The target is a calponin-homology (CH) domain-containing protein from Euteleostomi.

Target sequence: MLLDWCRAKTRGYEHVDIQNFSSSWSDGMAFCALVHHFFPEAFDYSQLSPQDRRRNFEVAFSAAETHAECPQLLDVEDMVRMKEPDWKCVYTYIQEFYRCLVQKGLVKTKKS

Starting binder sequence: SEEEEKRAAVEEAIAVAERYLAAMEETGLSFAEVAERYPGLFRELRRAYRGAAPYLGDAKYLLKEKFEEVAKSGDPERGKRFLRLLIALLKLQ

Backbone model:
Amino acid sequence: MLLDWCRAKTRGYEHVDIQNFSSSWSDGMAFCALVHHFFPEAFDYSQLSPQDRRRNFEVAFSAAETHAECPQLLDVEDMVRMKEPDWKCVYTYIQEFYRCLVQKGLVKTKKS
Amino acid sequence: SEEEEKRAAVEEAIAVAERYLAAMEETGLSFAEVAERYPGLFRELRRAYRGAAPYLGDAKYLLKEKFEEVAKSGDPERGKRFLRLLIALLKLQ
Repeated sequence: MLLDWCRAKTRGYEHVDIQNFSSSWSDGMAFCALVHHFFPEAFDYSQLSPQDRRRNFEVAFSAAETHAECPQLLDVEDMVRMKEPDWKCVYTYIQEFYRCLVQKGLVKTKKS
Repeated sequence: SEEEEKRAAVEEAIAVAERYLAAMEETGLSFAEVAERYPGLFRELRRAYRGAAPYLGDAKYLLKEKFEEVAKSGDPERGKRFLRLLIALLKLQ
């Protein structure tokens, strides 16, 4: 469910094909695409590159904190250092991002 | 019962982690500085983490490594991120 939500919200974004909560997020582009989908004026997605991993994580986490009030749960240095992130950590962050969006009325939840 | 023990351990770890985070936010101190000024709170956090760690699966190994890293860091933001991640992971249990 959460994975399908991520795929739906990032459809059409260059460099992004979300298949999991680990390797698909390793270059930071998936985080950027997801955040940009909800906040397209926060940054220019077309100027990002999959090779600039540190910048991608910084841009995404900063924009999510500024615009969604989603706390930065993941250290940029940890994300850059690892070949692929821990799936529980990514899942936890995306769940928090989702929750923050619901609180701001940007995502609707089904009744009960 | 085992389920009651898990719930109690997880809830205690959340509560103590939240208290530690609040102390960091109120003082502006790093994780290590709060541990030094409030050693009782640090001991509570270590104890509560140990009680909850069996329920964190493989994440316990990453969190143990980060626990040790933030204990050496002078950067308050790294310590607060660690505590926020820990709290969020515990709440998913």

All structures and binding outcomes here are computed predictions, not measurements.

## Round 1

How does Ala88Gln, in the binder's fifth helix, fare?

Result: It underperforms the starting design in silico. Alanine only grazes the target's Leu73 and Thr92, and with glutamine no reliable binding pose emerges. A longer, polar side chain may fit poorly here.

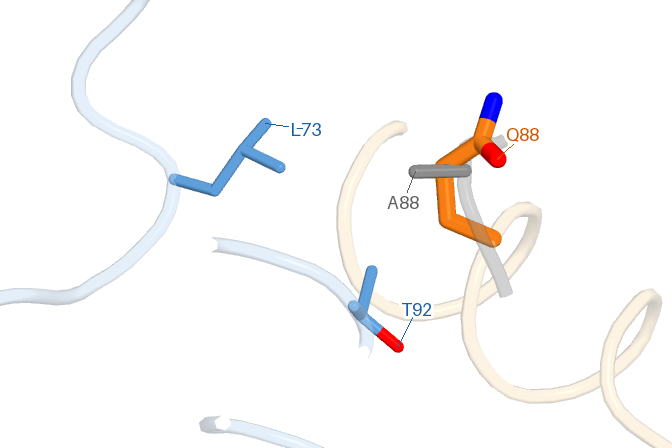
Ala88Gln near target Leu73 and Thr92, with the old side chain gray, the new one orange and target residues blue. Here and below, any dashes link polar atoms that lie close in one sampled model; the discussion ignores those that don't recur across predictions.

## Round 2

What does Leu85Ile/Leu89Val do on the same helix?

Result: Computed binding falls sharply. The leucines rested against target Leu74 (from position 85) and Lys88 and Thr92 (from 89), but the pose becomes uncertain. Both replacements branch near the backbone, which may spoil their fit.

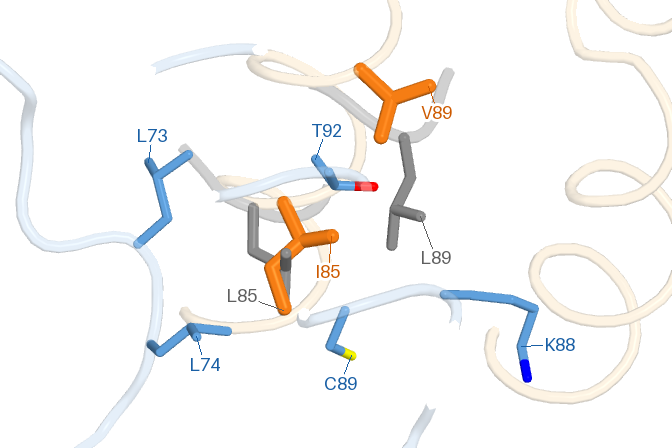
Leu85Ile/Leu89Val with target Leu73, Leu74, Lys88, Cys89 and Thr92.

## Round 3

How do the two glutamates of Arg84Glu/Ala88Glu fare?

Result: The variant underperforms in silico. Both original residues brushed target Leu73, and no dependable pose remains. Negative charge may be unwelcome beside that hydrophobic side chain.

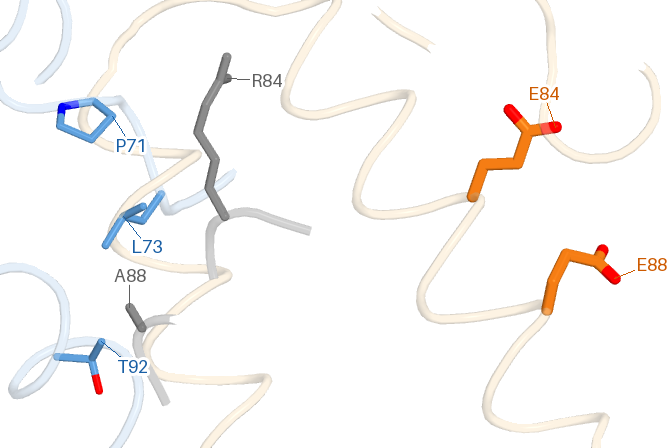
Arg84Glu/Ala88Glu, overlaid on the earlier pose, with target Pro71, Leu73 and Thr92.

## Round 4

What follows from Ala88Phe/Leu89Thr?

Result: Computed binding is about level, so the starting design stays. The binder's Phe88 lies against target Leu73 and Glu96, and its Leu85 gains target Cys89. Binder Thr89 trades leucine's packing for a hydrogen bond to target Thr92. Gains and losses may cancel.

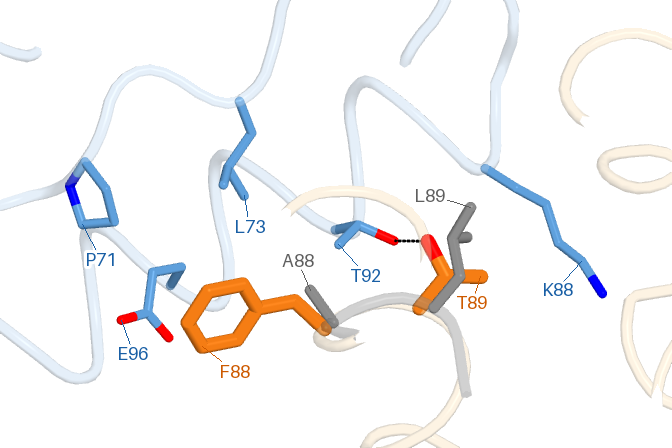
Ala88Phe/Leu89Thr with target Pro71, Leu73, Lys88, Thr92 and Glu96.

## Round 5

What happens with Arg84Tyr?

Result: Computed binding goes down. Arginine only skimmed target Leu73, yet tyrosine leaves no trustworthy pose. So light a contact does not explain the loss.

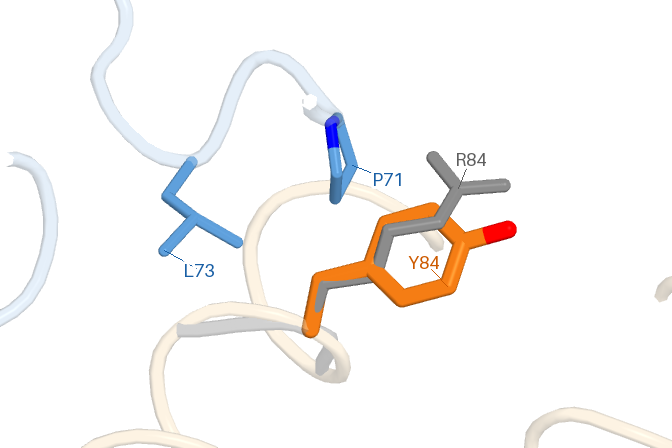
Arg84Tyr with target Pro71 and Leu73.

## Round 6

How does Ala35Lys/Leu89Phe, in the second and fifth helices, compare?

Result: It far outperforms the starting design in silico and becomes the running best. Position 35 has no lasting target contact before or after, while Phe89 meets target Lys88 and Thr92, as leucine did. The target's Asp75 switches a salt bridge from binder Lys66 to Arg78, and binder Leu85 and Leu92 gain target Leu73 and Gln95, respectively. The broader ring may seat the helix better, but neither swap is tested alone.

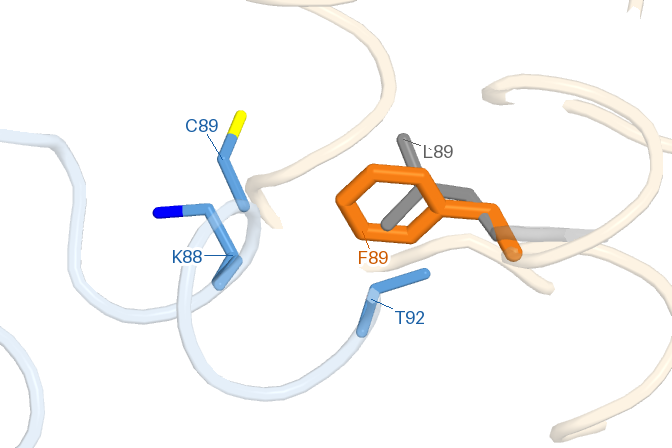
Leu89Phe with target Lys88, Cys89 and Thr92.

## Round 7

What about Asp58Ala, in a binder loop, together with Leu85Tyr?

Result: This pair underperforms the running best in silico. Position 58 loses its faint touch on target Lys88. Tyr85 keeps target Leu73 and Thr92 and adds Leu74 and Cys89, but binder Leu62 leaves Cys89 and Phe89 leaves Thr92. The ring may displace its neighbours, though losing the aspartate could also matter.

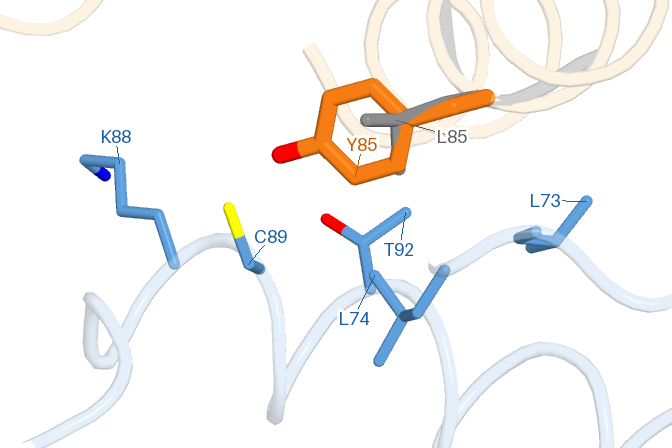
Leu85Tyr with target Leu73, Leu74, Lys88, Cys89 and Thr92.

## Round 8

What is the effect of Leu92Ala, near the binder's C-terminus?

Result: Computed binding drops. Leucine nestled against target Tyr91, Thr92 and Gln95, whereas alanine just reaches Gln95. The lost hydrophobic packing is the likely cost.

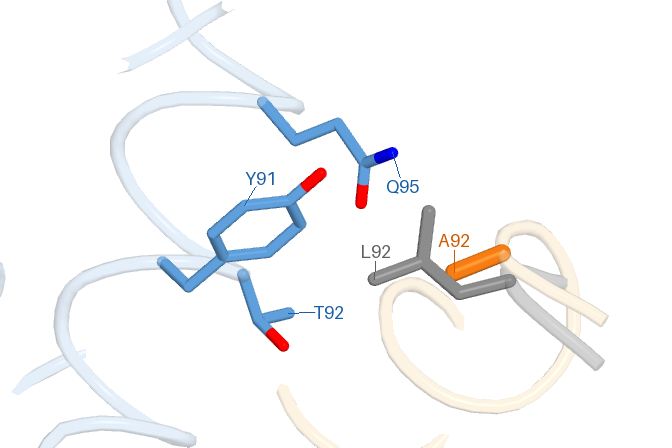
Leu92Ala with target Tyr91, Thr92 and Gln95.

## Round 9

How does Leu85Arg fare?

Result: It underperforms badly in silico. Leucine sat against target Leu73 and Thr92, and arginine yields no reliable pose. Burying a charge on this largely nonpolar patch is probably costly.

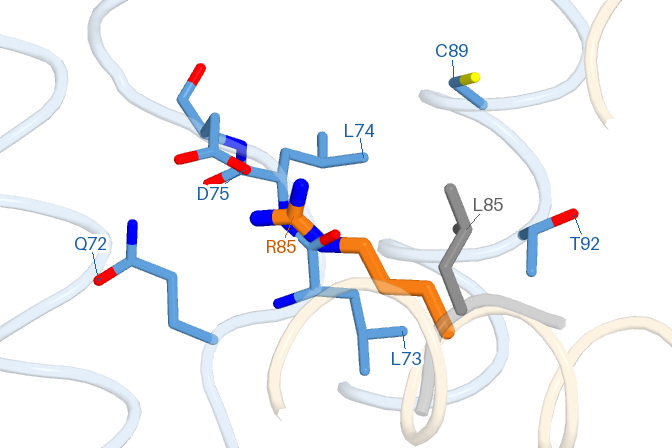
Leu85Arg, overlaid on the earlier pose, with target Gln72, Leu73, Leu74, Asp75, Cys89 and Thr92.

## Round 10

And Leu85Val at the same position?

Result: Computed binding goes down steeply. Valine keeps target Leu73 but loses Thr92, and the binder docks differently. Being hydrophobic seems insufficient without leucine's length and shape.

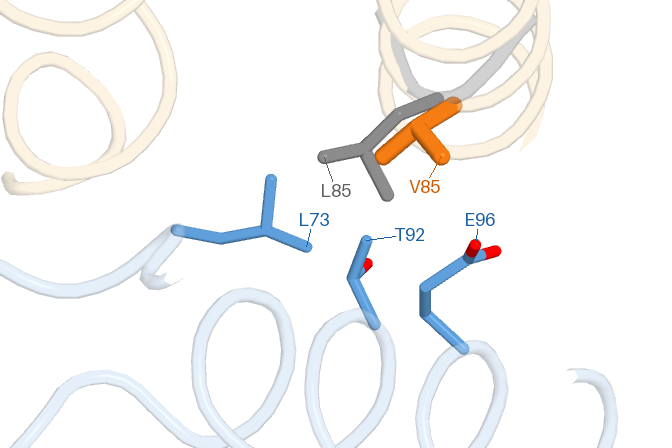
Leu85Val, with the old binder overlaid on the new pose, near target Leu73, Thr92 and Glu96.

## Round 11

What does Ala88Phe do as a single swap on the running best?

Result: It falls far behind in silico. The ring again turns alanine's light touch into packing on target Leu73 and Glu96, but binder Arg81 stops packing against target Asp75. Round 4 paired this ring with a small Thr89, so it may be harder to accommodate beside Phe89.

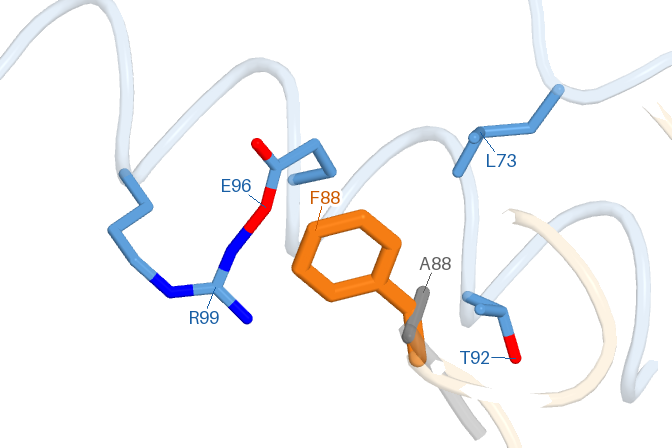
Ala88Phe with target Leu73, Thr92, Glu96 and Arg99.

## Round 12

How does Arg81Phe/Phe89Leu compare?

Result: Computed binding plunges, and the pose is unresolved. Binder Arg81 lay along target Gln72 and Asp75, forming a salt bridge with the latter that phenylalanine cannot make. The ring facing target Lys88 and Thr92 is removed too, so either swap could be responsible.

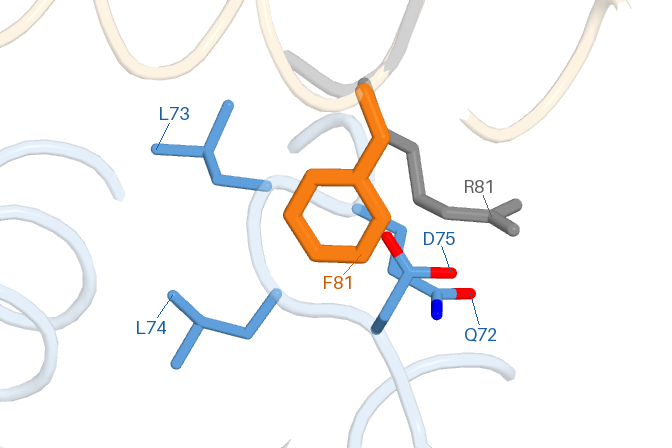
Arg81Phe, overlaid on the earlier pose, with target Gln72, Leu73, Leu74 and Asp75.

## Round 13

What comes of Lys66Arg, in the binder's fourth helix?

Result: Computed binding goes up, making this the running best. Lysine formed a salt bridge with target Asp78, while arginine only brushes Asp78, Met82 and Cys89. Binder Leu62 and Phe89 also lose their packing on target Cys89 and Thr92, respectively. These contacts do not account for the gain.

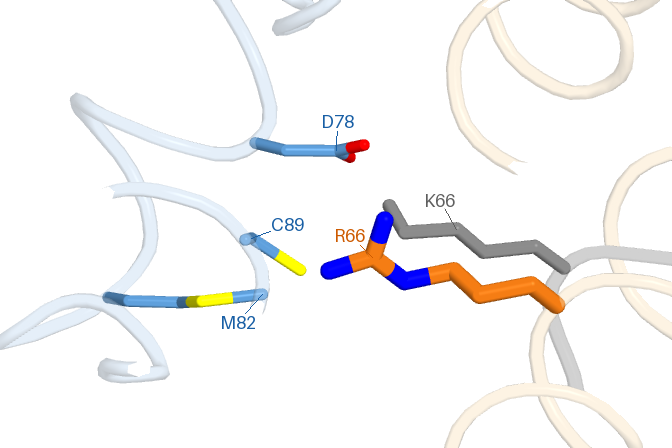
Lys66Arg with target Asp78, Met82 and Cys89.

## Round 14

What does Ala53Leu do in the binder's third helix?

Result: It underperforms by a wide margin in silico. Neither residue holds a contact with the target, and binder Leu62 even regains target Cys89. The extra bulk might disturb the binder's own fold.

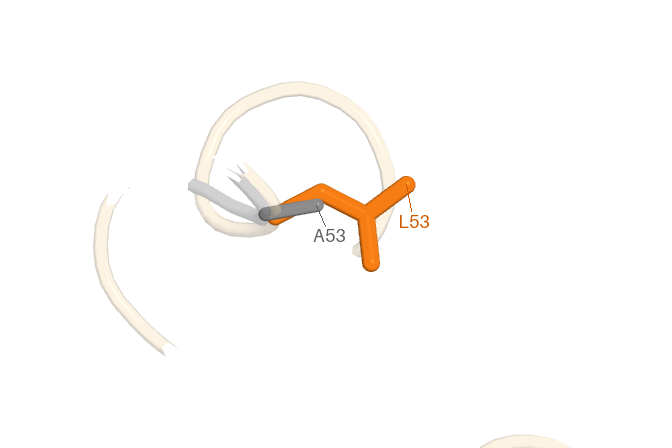
Ala53Leu, with no target residue close enough to draw.

## Round 15

How does Arg84His turn out?

Result: Computed binding declines sharply. Arginine grazed target Pro71 and Leu73, and histidine presses on Pro71. Binder Leu62, Arg78 and Phe89 gain packing, but Leu85 loses target Thr92. The ring may nudge the helix, though the contacts leave so large a loss unexplained.

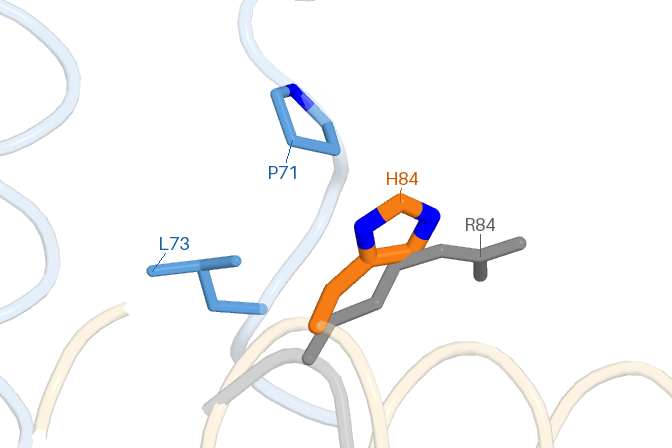
Arg84His with target Pro71 and Leu73.

## Round 16

What happens with Leu85Ala?

Result: The variant greatly underperforms in silico. Leucine spanned target Leu73, Cys89 and Thr92, whereas alanine sits by Pro71 and Gln72 in a different pose. This suggests that leucine anchors the helix.

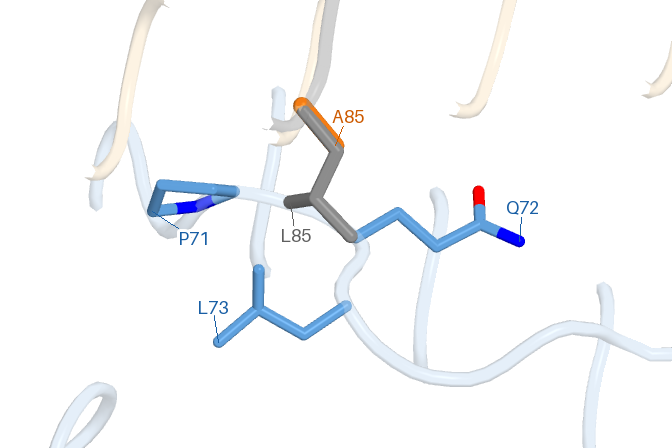
Leu85Ala, with the old binder overlaid on the new pose, near target Pro71, Gln72 and Leu73.

## Round 17

What about Leu85Ala/Ala88Leu, which moves the leucine one helical turn along?

Result: Computed binding again goes far down. In an altered pose, binder Ala85 keeps only target Leu73, while Leu88 settles on target Thr92 and Gln95. A nearby leucine apparently cannot stand in for the one at 85.

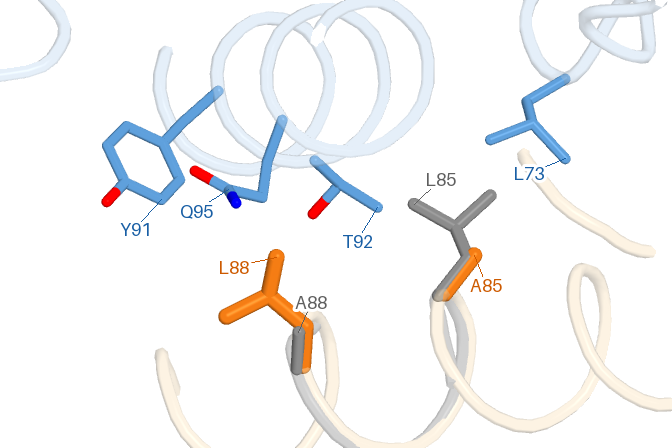
Leu85Ala/Ala88Leu, with the old binder overlaid on the new pose, near target Leu73, Tyr91, Thr92 and Gln95.

## Round 18

How does Lys64Ala, in the binder's fourth helix, fare?

Result: It underperforms heavily in silico. Neither side chain engages the target consistently, so contacts offer no explanation. Lysine may support the binder's own structure.

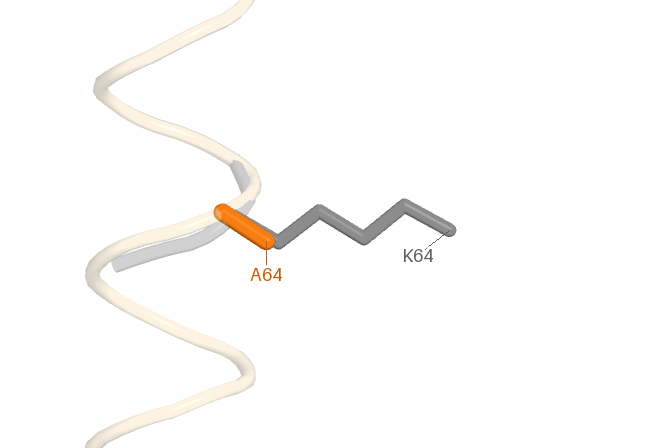
Lys64Ala, with no target residue close enough to draw.

## Round 19

What does Leu63Ser do in the loop before that helix?

Result: It outperforms the running best in silico and takes its place. Position 63 has no stable target contact either way, but its neighbours shift. Binder Asp58 gains a salt bridge with target Lys88, and binder Lys60 packs against target Met82 and makes a backbone hydrogen bond to Asp86.

Binder Ala59 and Leu62 lose their packing on target Lys88 and Asp86, respectively, while binder Glu69 is no longer close to the like-charged target Asp78. A small, polar serine may let the loop settle more favorably.

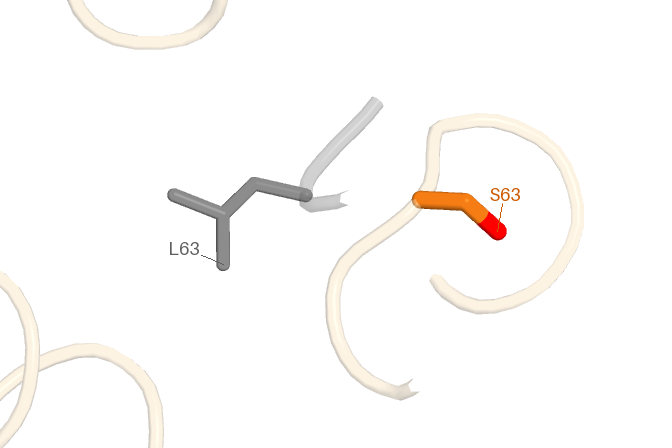
Leu63Ser, with no target residue close enough to draw.

## What the predictions favor

The best design carries Ala35Lys/Leu63Ser/Lys66Arg/Leu89Phe. It far outperforms the starting design in silico, and its interface is predicted with confidence.

Final binder sequence: SEEEEKRAAVEEAIAVAERYLAAMEETGLSFAEVKERYPGLFRELRRAYRGAAPYLGDAKYLSKERFEEVAKSGDPERGKRFLRLLIAFLKLQ

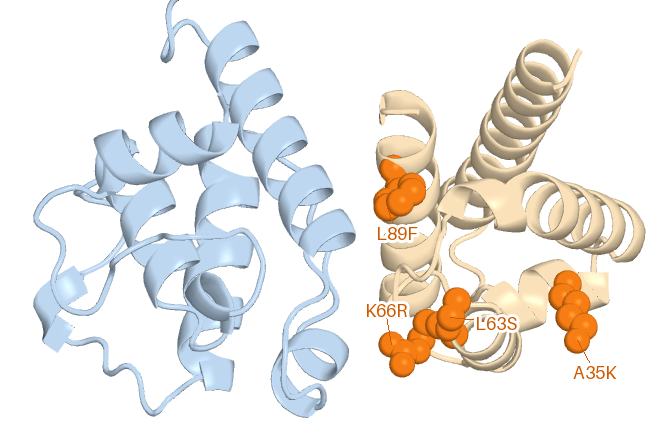
The final complex, with the target pale blue, the binder pale orange and side chains that differ from the start as orange spheres.

The predictions favor a hydrophobic face on the binder's fifth helix. Leucine at 85 covers target Leu73, Leu74, Cys89 and Thr92, and every variant replacing it loses ground. Leucine at 92 reaches target Tyr91, Thr92 and Gln95. Phenylalanine at 89 rests on target Lys88, though its benefit is never separated from that of Lys35.

Complementary charges surround this face in the final model: binder Arg81 pairs with target Asp75, Arg66 with target Asp78, and Asp58 with target Lys88. In the binder's loop, where serine is favored at 63, Lys60 and Tyr61 hydrogen-bond to the backbone of target Glu84 and Asp86, respectively. Tyr61 also spreads across target Leu74, Asp78, Met79, Met82, Asp86 and Cys89, although no swap tests it.

The predictions argue against shrinking, charging or reshaping binder Leu85, trimming Leu92, replacing Arg84 with a ring, or enlarging Ala88, especially beside Phe89. They also favor keeping binder Ala53 and Lys64, which matter to computed binding despite having no lasting contact with the target.